Student: A lysine sits in a loop beside the strands of this site on large ribosomal subunit protein uL24. What should a nanobody place against it and its neighbours?

The target is: MRIRTGDNVLVIAGKEKGKTGRVERRFPEQDRVIVEGVNMVTRHMKARPGVSQSGRIQKEASIHASNVLLICNKCNQPTKPKNTFLDTGSRVRTCTKCQEVIDDAR

The starting nanobody is: EVQLVESGGGVVQPGGSLRLSCAASGFTISDYRMYWYRQAAGIERELIATILPDGSIRYVDSVKGRFTISRDNSENTMYLQMNSLRAEDTGLYYCARLDDEPPPFMYWGQGTLVTVSS

Modelled complex:
Amino acid sequence: MRIRTGDNVLVIAGKEKGKTGRVERRFPEQDRVIVEGVNMVTRHMKARPGVSQSGRIQKEASIHASNVLLICNKCNQPTKPKNTFLDTGSRVRTCTKCQEVIDDAR
Amino acid sequence: EVQLVESGGGVVQPGGSLRLSCAASGFTISDYRMYWYRQAAGIERELIATILPDGSIRYVDSVKGRFTISRDNSENTMYLQMNSLRAEDTGLYYCARLDDEPPPFMYWGQGTLVTVSS
């Protein structure tokens, strides 16, 4: 099951286990995601005359998608959703724990 | 059966303090990783603090130095002491147990409301 931008996810492995956040960006080719507030790293940038400012900058680094699960916004459970096809032919995701459609308006 | 019941929420002024409780039943609280989450209106639940069976504690940066997680194993109860409260701390506070065995499962309490308003 694929994670989409905007999904709320739970980190289920590693030092970040238990953290939640919204998916900001996906890297499908690498099976990695950036999750808001998760895997924060500090970068140190040296000052040079006439160029960019120096300092400590905090940014989210990517994490592997196998380390996260979607949190269903209906039952608040970590879930591996299934695809369900509407009569229109559109594909939506359905929570396998509460059976609700995840992709509807919140 | 596993149950978690939060209490201690209320209305408090900025800079104030509250102590939340999470009474556990159906399991021994010290055997599991226990979590506090919060949910502000229009936002998804966010982790704020963790206590591990060995007593190790972790906080997210936004609450470090202001919030203290603890547990009382004789009362099978986890606590969250919240000091120096700010408006952005307003929300529903949940205690939780995450079972790691596939498929993962969250045991949630009902939530207790904390309102920080001037």

Tutor: That lysine is target K17, numbering each chain sequentially rather than by an antibody scheme. None of these binders has been made or assayed, so all structures and outcomes are predictions. Each variant is compared with the current lead, initially the starting nanobody.

Student: In the binder's CDR3, P104 rests on target L69 and hydrogen-bonds through its backbone to target K97. What does P104→E do?

Tutor: Computed binding goes down sharply, and no reliable pose emerges. A charged carboxylate probably suits this nonpolar patch poorly.

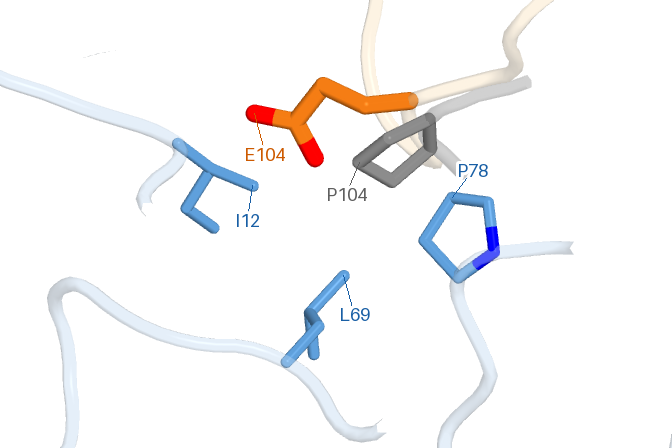
P104→E overlaid on the lead's pose, with the old side chain gray, the new orange, and target I12, L69 and P78 blue. In every panel, a dashed line is a polar contact in that particular model; the text counts only contacts that most of the models share.

Student: Binder R33, in CDR1, lies near the like charge of target K17, while D100 packs against that lysine and forms a salt bridge. What about R33→K with D100→Q?

Tutor: The variant is predicted to bind far worse, with no dependable pose. Removing the bridge while keeping a positive charge nearby may be responsible.

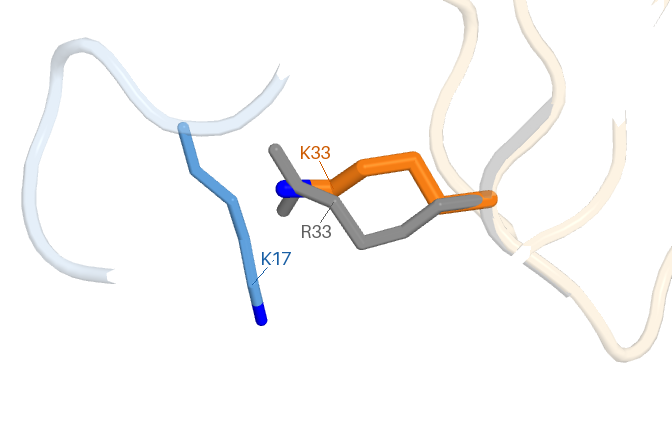
R33→K overlaid on the lead's pose, beside target K17.

Student: Binder F105 touches target Q77; M106 makes a backbone hydrogen bond to Q77 and lies against target P78. How do F105→Y and M106→S fare?

Tutor: Together they are predicted to destabilize the complex greatly, leaving its geometry uncertain. Serine may be too small and polar to cover P78.

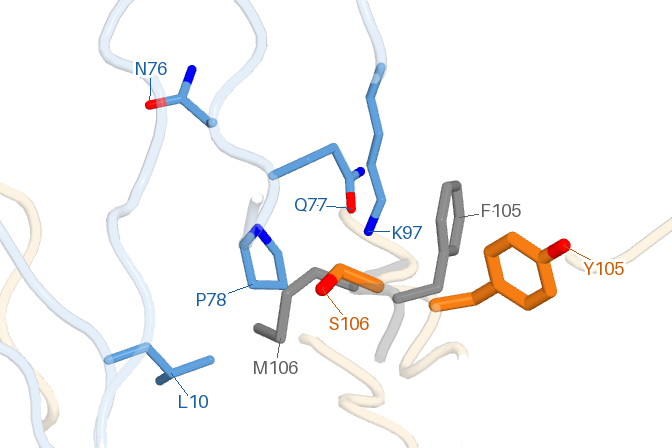
F105→Y and M106→S overlaid near target L10, N76, Q77, P78 and K97.

Student: Binder R58, in CDR2, hydrogen-bonds to the target's K15 backbone. Suppose R58→D accompanies M106→S, over target P78?

Tutor: That is expected to be a much weaker binder. Its placement is unresolved, and either shortened side chain could be at fault.

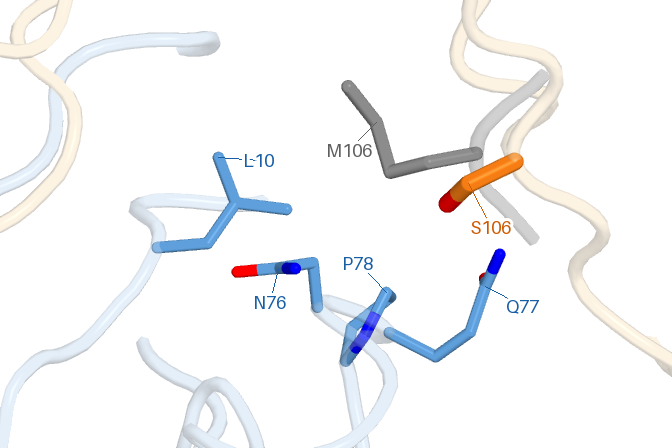
M106→S overlaid near target L10, N76, Q77 and P78.

Student: Binder Y35 sits against target G18. What about Y35→F, with F105→L beside target Q77?

Tutor: The pair is predicted to be strongly deleterious. With no trustworthy pose, the missing hydroxyl and the missing ring both remain suspects.

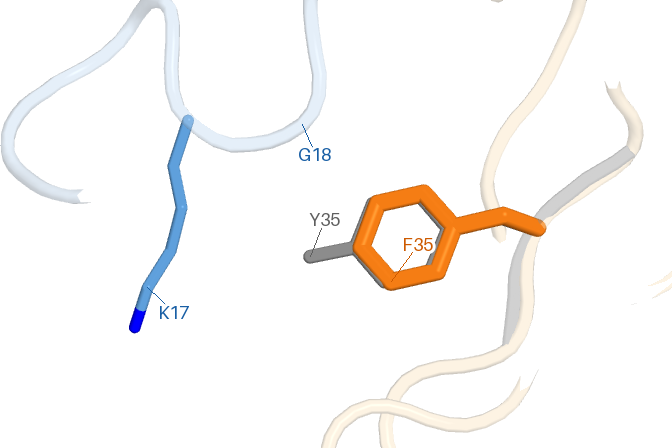
Y35→F overlaid near target K17 and G18.

Student: And Y35→Q with M106→S, changing the residues on target G18 and P78?

Tutor: Computed binding goes far down, without a settled pose. Serine at 106 recurs in poor variants, which is suggestive, but it never appears alone.

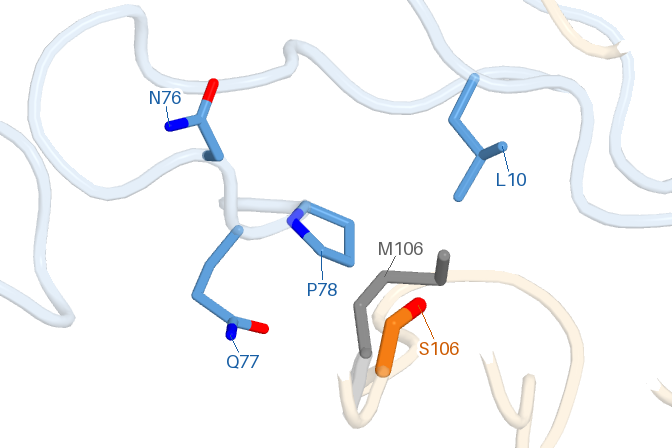
M106→S on the lead's pose, with target L10, N76, Q77 and P78.

Student: What does F105→H do by itself, next to target Q77?

Tutor: It is predicted to bind much worse, and its contacts cannot be assigned. This lead may depend on that nonpolar ring to hold its pose.

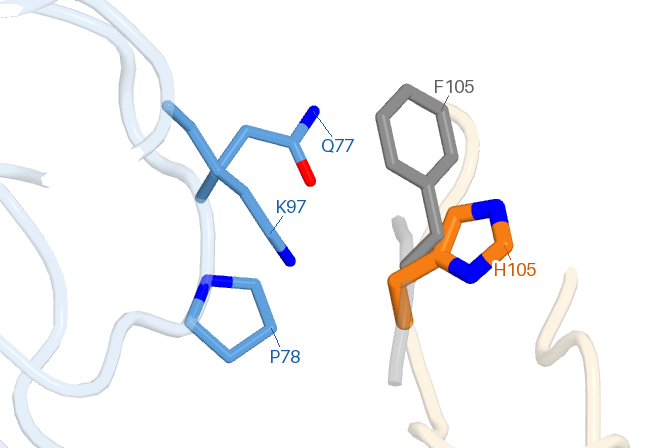
F105→H overlaid near target Q77, P78 and K97.

Student: What about D100→L, replacing the salt-bridge partner of target K17?

Tutor: Computed binding goes up greatly, and this becomes the current lead. The pose shifts, with leucine against target L10, K17 and G18. Binder R33 escapes the charge repulsion and hydrogen-bonds to the K17 backbone, while binder Y35 bonds to the G18 backbone. Binder Y37 loses its own bond to G18, and binder E44 leaves target N8. Lysine has a long hydrocarbon stem, and nonpolar contact there plausibly outweighs aspartate's bridge.

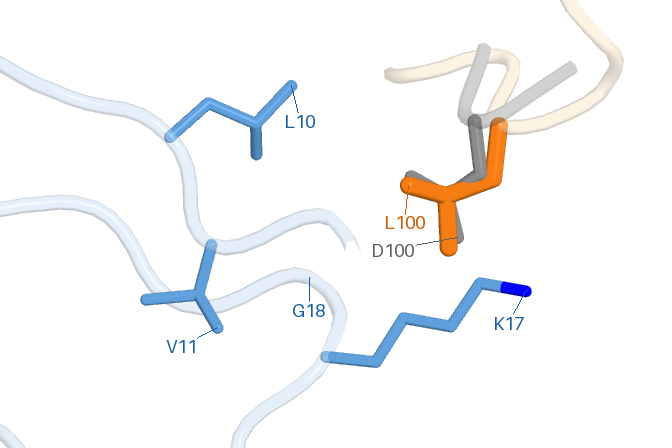
D100→L with target L10, V11, K17 and G18, the old binder laid onto the new pose.

Student: Binder R33 now meets target K17 and G18, and P104 touches target L69, P78 and K97. What follows from R33→H with P104→I?

Tutor: They are predicted to be beneficial, and both carry forward. Histidine keeps arginine's contacts; isoleucine keeps proline's and adds target I12, although binder L98 and L100 leave G18. Fuller coverage of the nonpolar patch may help, as may less positive charge near K17.

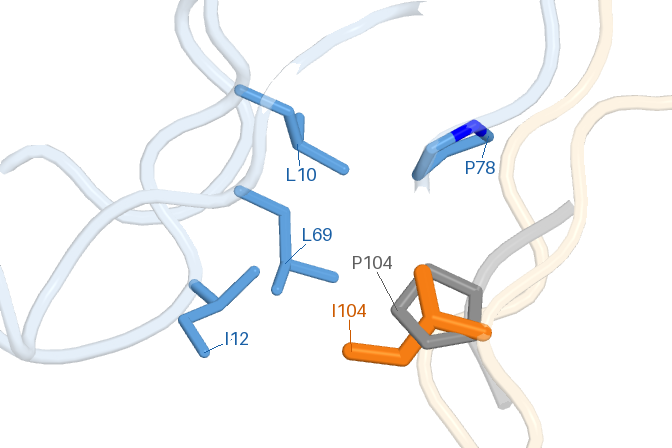
P104→I with target L10, I12, L69 and P78.

Student: Binder L100 lies on target K17, and M106 meets target Q77 and P78. How about L100→E and M106→L?

Tutor: The pair is predicted to be neutral, so the lead stays. L106 preserves methionine's contacts, and E100 both packs and forms a salt bridge with K17, while binder R58 loses a bond to the target's E36 backbone. Glutamate's extra methylene may let it fit where aspartate fits poorly.

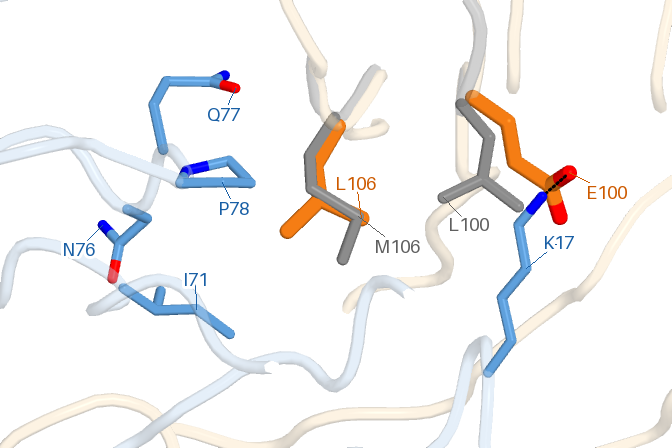
L100→E and M106→L with target K17, I71, N76, Q77 and P78.

Student: And L100→I with F105→M, at the contacts with target K17 and Q77?

Tutor: Computed binding is about level, and neither is kept. I100 reaches target I12 as well as K17, while M105 only grazes target Q77, P78 and K97. The ring at 105 may matter less in this lead, or the effects may cancel.

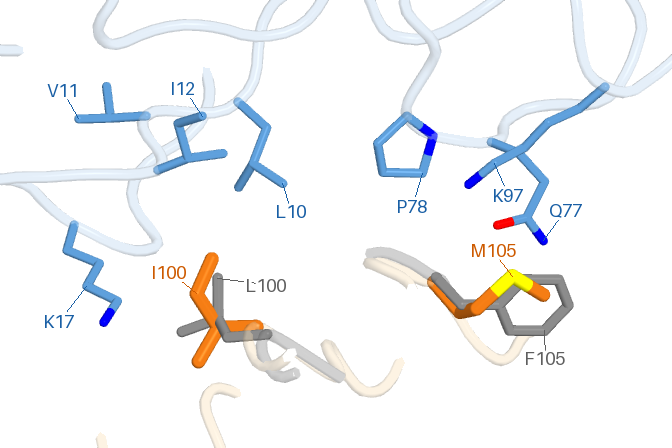
L100→I and F105→M with target L10, V11, I12, K17, Q77, P78 and K97.

Student: Binder H33 bonds to the target's K17 backbone and touches G18, with L100 also against K17. What about H33→F plus L100→F?

Tutor: This is expected to be a far weaker binder, with no clear pose. Phenylalanine cannot supply that hydrogen bond, and two bulky rings might crowd the lysine.

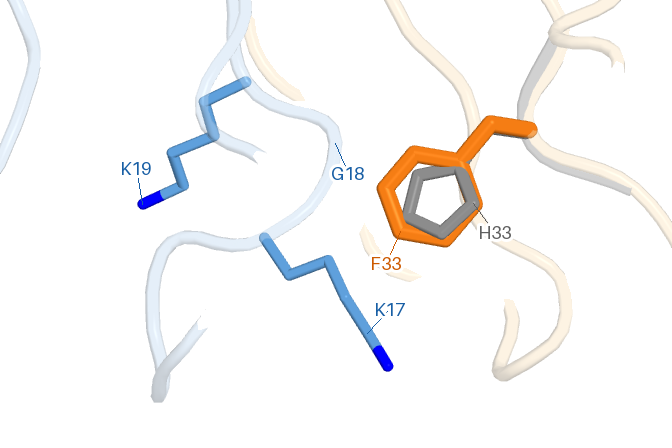
H33→F overlaid near target K17, G18 and K19.

Student: Suppose H33→Y, at that same contact, comes with P102→D, where the binder's proline has no lasting target contact?

Tutor: They are predicted to destabilize the complex severely, leaving no reliable contacts to explain why. Proline might shape CDR3, but the substitutions are not separated here.

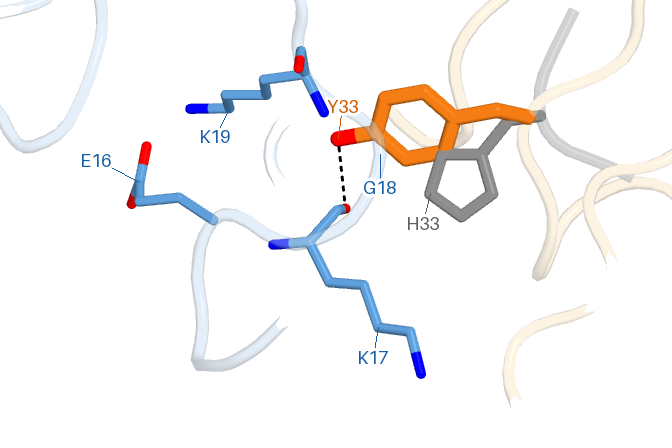
H33→Y with target E16, K17, G18 and K19.

Student: What if H33→Y instead accompanies M106→F, where methionine meets target Q77 and P78?

Tutor: That variant is predicted to bind better and becomes the current lead. Y33 keeps the backbone bond and lies against both target K17 and G18. F106 retains methionine's contacts and adds target I71. Either ring could contribute through broader packing. Since tyrosine fits here, P102→D looks the likelier problem in the previous variant.

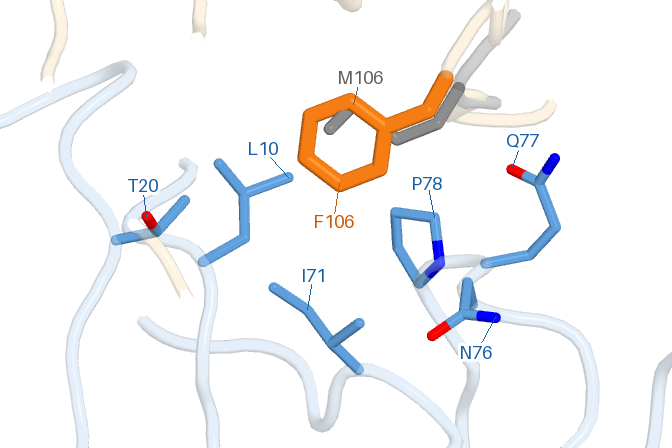
M106→F with target L10, T20, I71, N76, Q77 and P78.

Student: Binder R58 now bonds to the backbones of target T20, E36 and G37, and F105 still touches target Q77. What do R58→Y and F105→L do?

Tutor: Computed binding hardly moves, so the lead stands. Y58 leans on target K19 and L105 on target K97, while binder I104 loses target I12. New packing may compensate for arginine's hydrogen bonds.

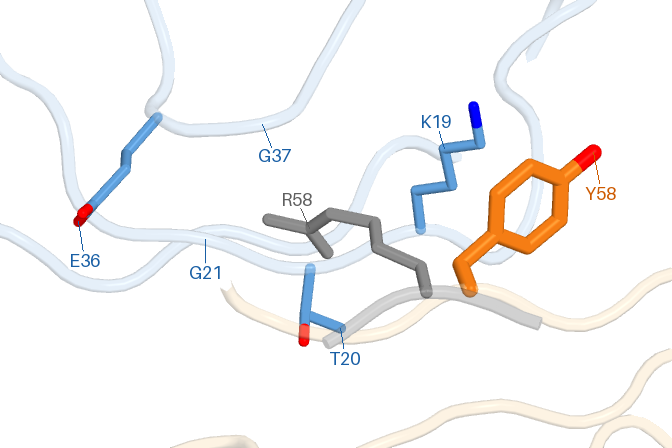
R58→Y with target K19, T20, G21, E36 and G37.

Student: How about L100→E with F105→R, putting charges where the binder touches target K17 and Q77?

Tutor: The variant is expected to bind about equally well, and is not carried forward. E100 packs and pairs with K17, R105 merely brushes the target, and binder F106 gains target L10. Position 105 seems peripheral enough here to tolerate a charge.

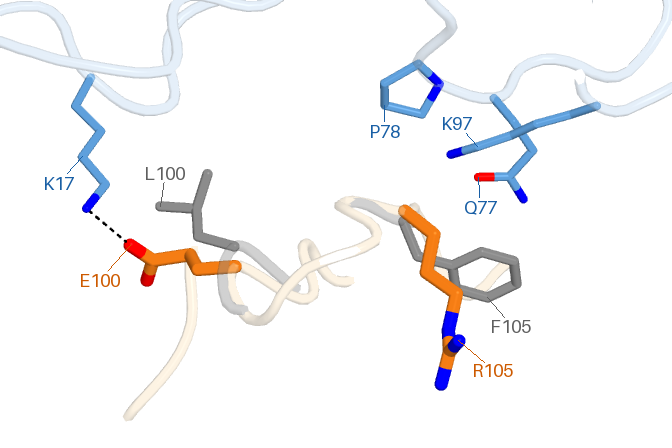
L100→E and F105→R with target K17, Q77, P78 and K97.

Student: Binder Y33 and Y35 bond to the backbones of target K17 and G18. What happens with Y33→F and Y35→G?

Tutor: The pair is predicted to be deleterious. Both bonds disappear: F33 scarcely reaches K17, and G35 has no consistent contact. Binder Y37 also loses its bond to target T20. New links from binder R58 and E101 to K17 apparently cannot make up for these losses.

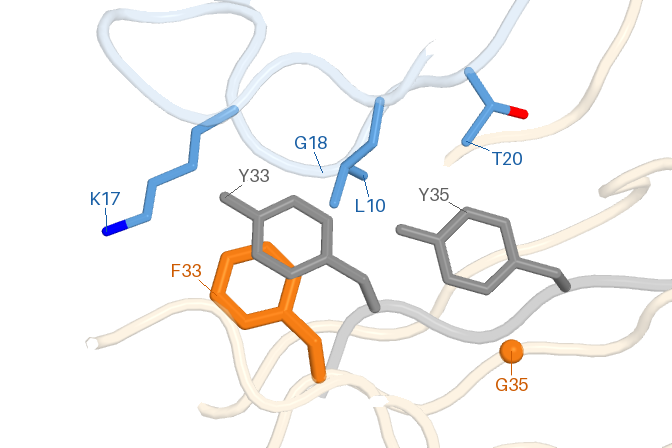
Y33→F and Y35→G with target L10, K17, G18 and T20.

Student: And R58→Y with F105→Y, changing the residues at target T20, E36, G37 and Q77?

Tutor: They are predicted to be neutral, leaving the lead unchanged. Y58 rests on target K19 and Y105 on Q77, while binder Y33 loses its bond to target K17. Again, packing may substitute for hydrogen bonding.

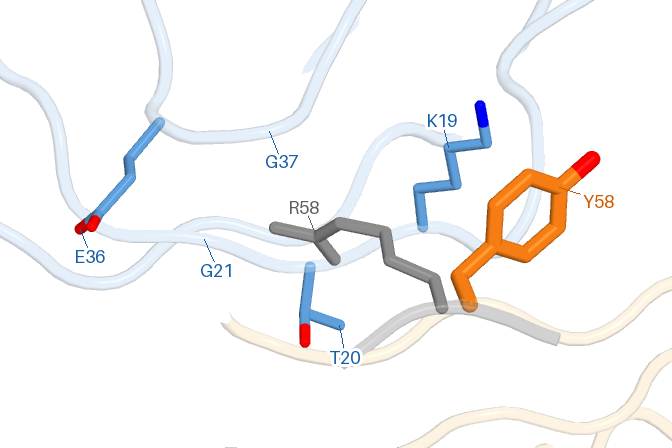
R58→Y beside target K19, T20, G21, E36 and G37.

Student: What about L100→M with F105→L, where the lead touches target K17 and Q77?

Tutor: Computed binding stays much the same, and so does the lead. M100 contacts target I12 and K17, L105 meets target K97, and binder Y33 loses its backbone bond. Methionine probably supplies nonpolar contact much as leucine does.

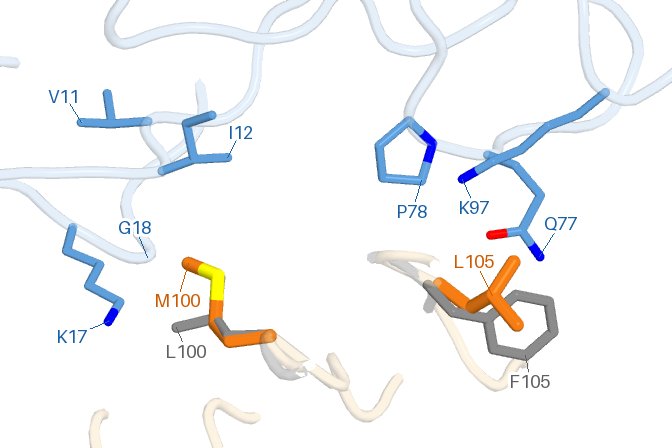
L100→M and F105→L with target V11, I12, K17, G18, Q77, P78 and K97.

Student: Which design comes out best overall?

Tutor: The one carrying R33→Y (by way of histidine), D100→L, P104→I and M106→F. It is predicted to bind far better than the start, with a confidently modelled interface.

Its sequence is: EVQLVESGGGVVQPGGSLRLSCAASGFTISDYYMYWYRQAAGIERELIATILPDGSIRYVDSVKGRFTISRDNSENTMYLQMNSLRAEDTGLYYCARLDLEPPIFFYWGQGTLVTVSS

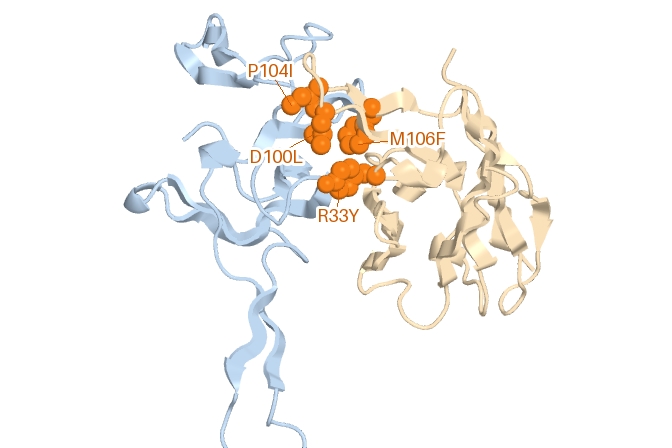
The final complex, target pale blue and binder pale orange, with side chains that differ from the start as orange spheres.

Student: So what does this target want from a binder?

Tutor: At binder position 100, the predictions favor hydrocarbon against target K17. Leucine is the only gain isolated by a single substitution, though isoleucine, methionine and glutamate appear acceptable in pairs. They also favor nonpolar bulk at 104 and 106, with isoleucine on target I12, L69 and P78, and phenylalanine on target I71 and P78, while the binder's backbone bonds to target K97 and Q77.

At binder 33 and 35, they favor rings that can hydrogen-bond to the target's K17 and G18 backbone, with tyrosine at both in the best design. Binder 58 and 105 look more permissive once the rest is in place.

The predictions argue against aspartate at 100, glutamate at 104 and, in the starting design, histidine at 105. Less certainly, because the evidence comes from pairs, they discourage serine at 106, aspartate at 102, and removing the hydrogen-bonding groups at 33 and 35.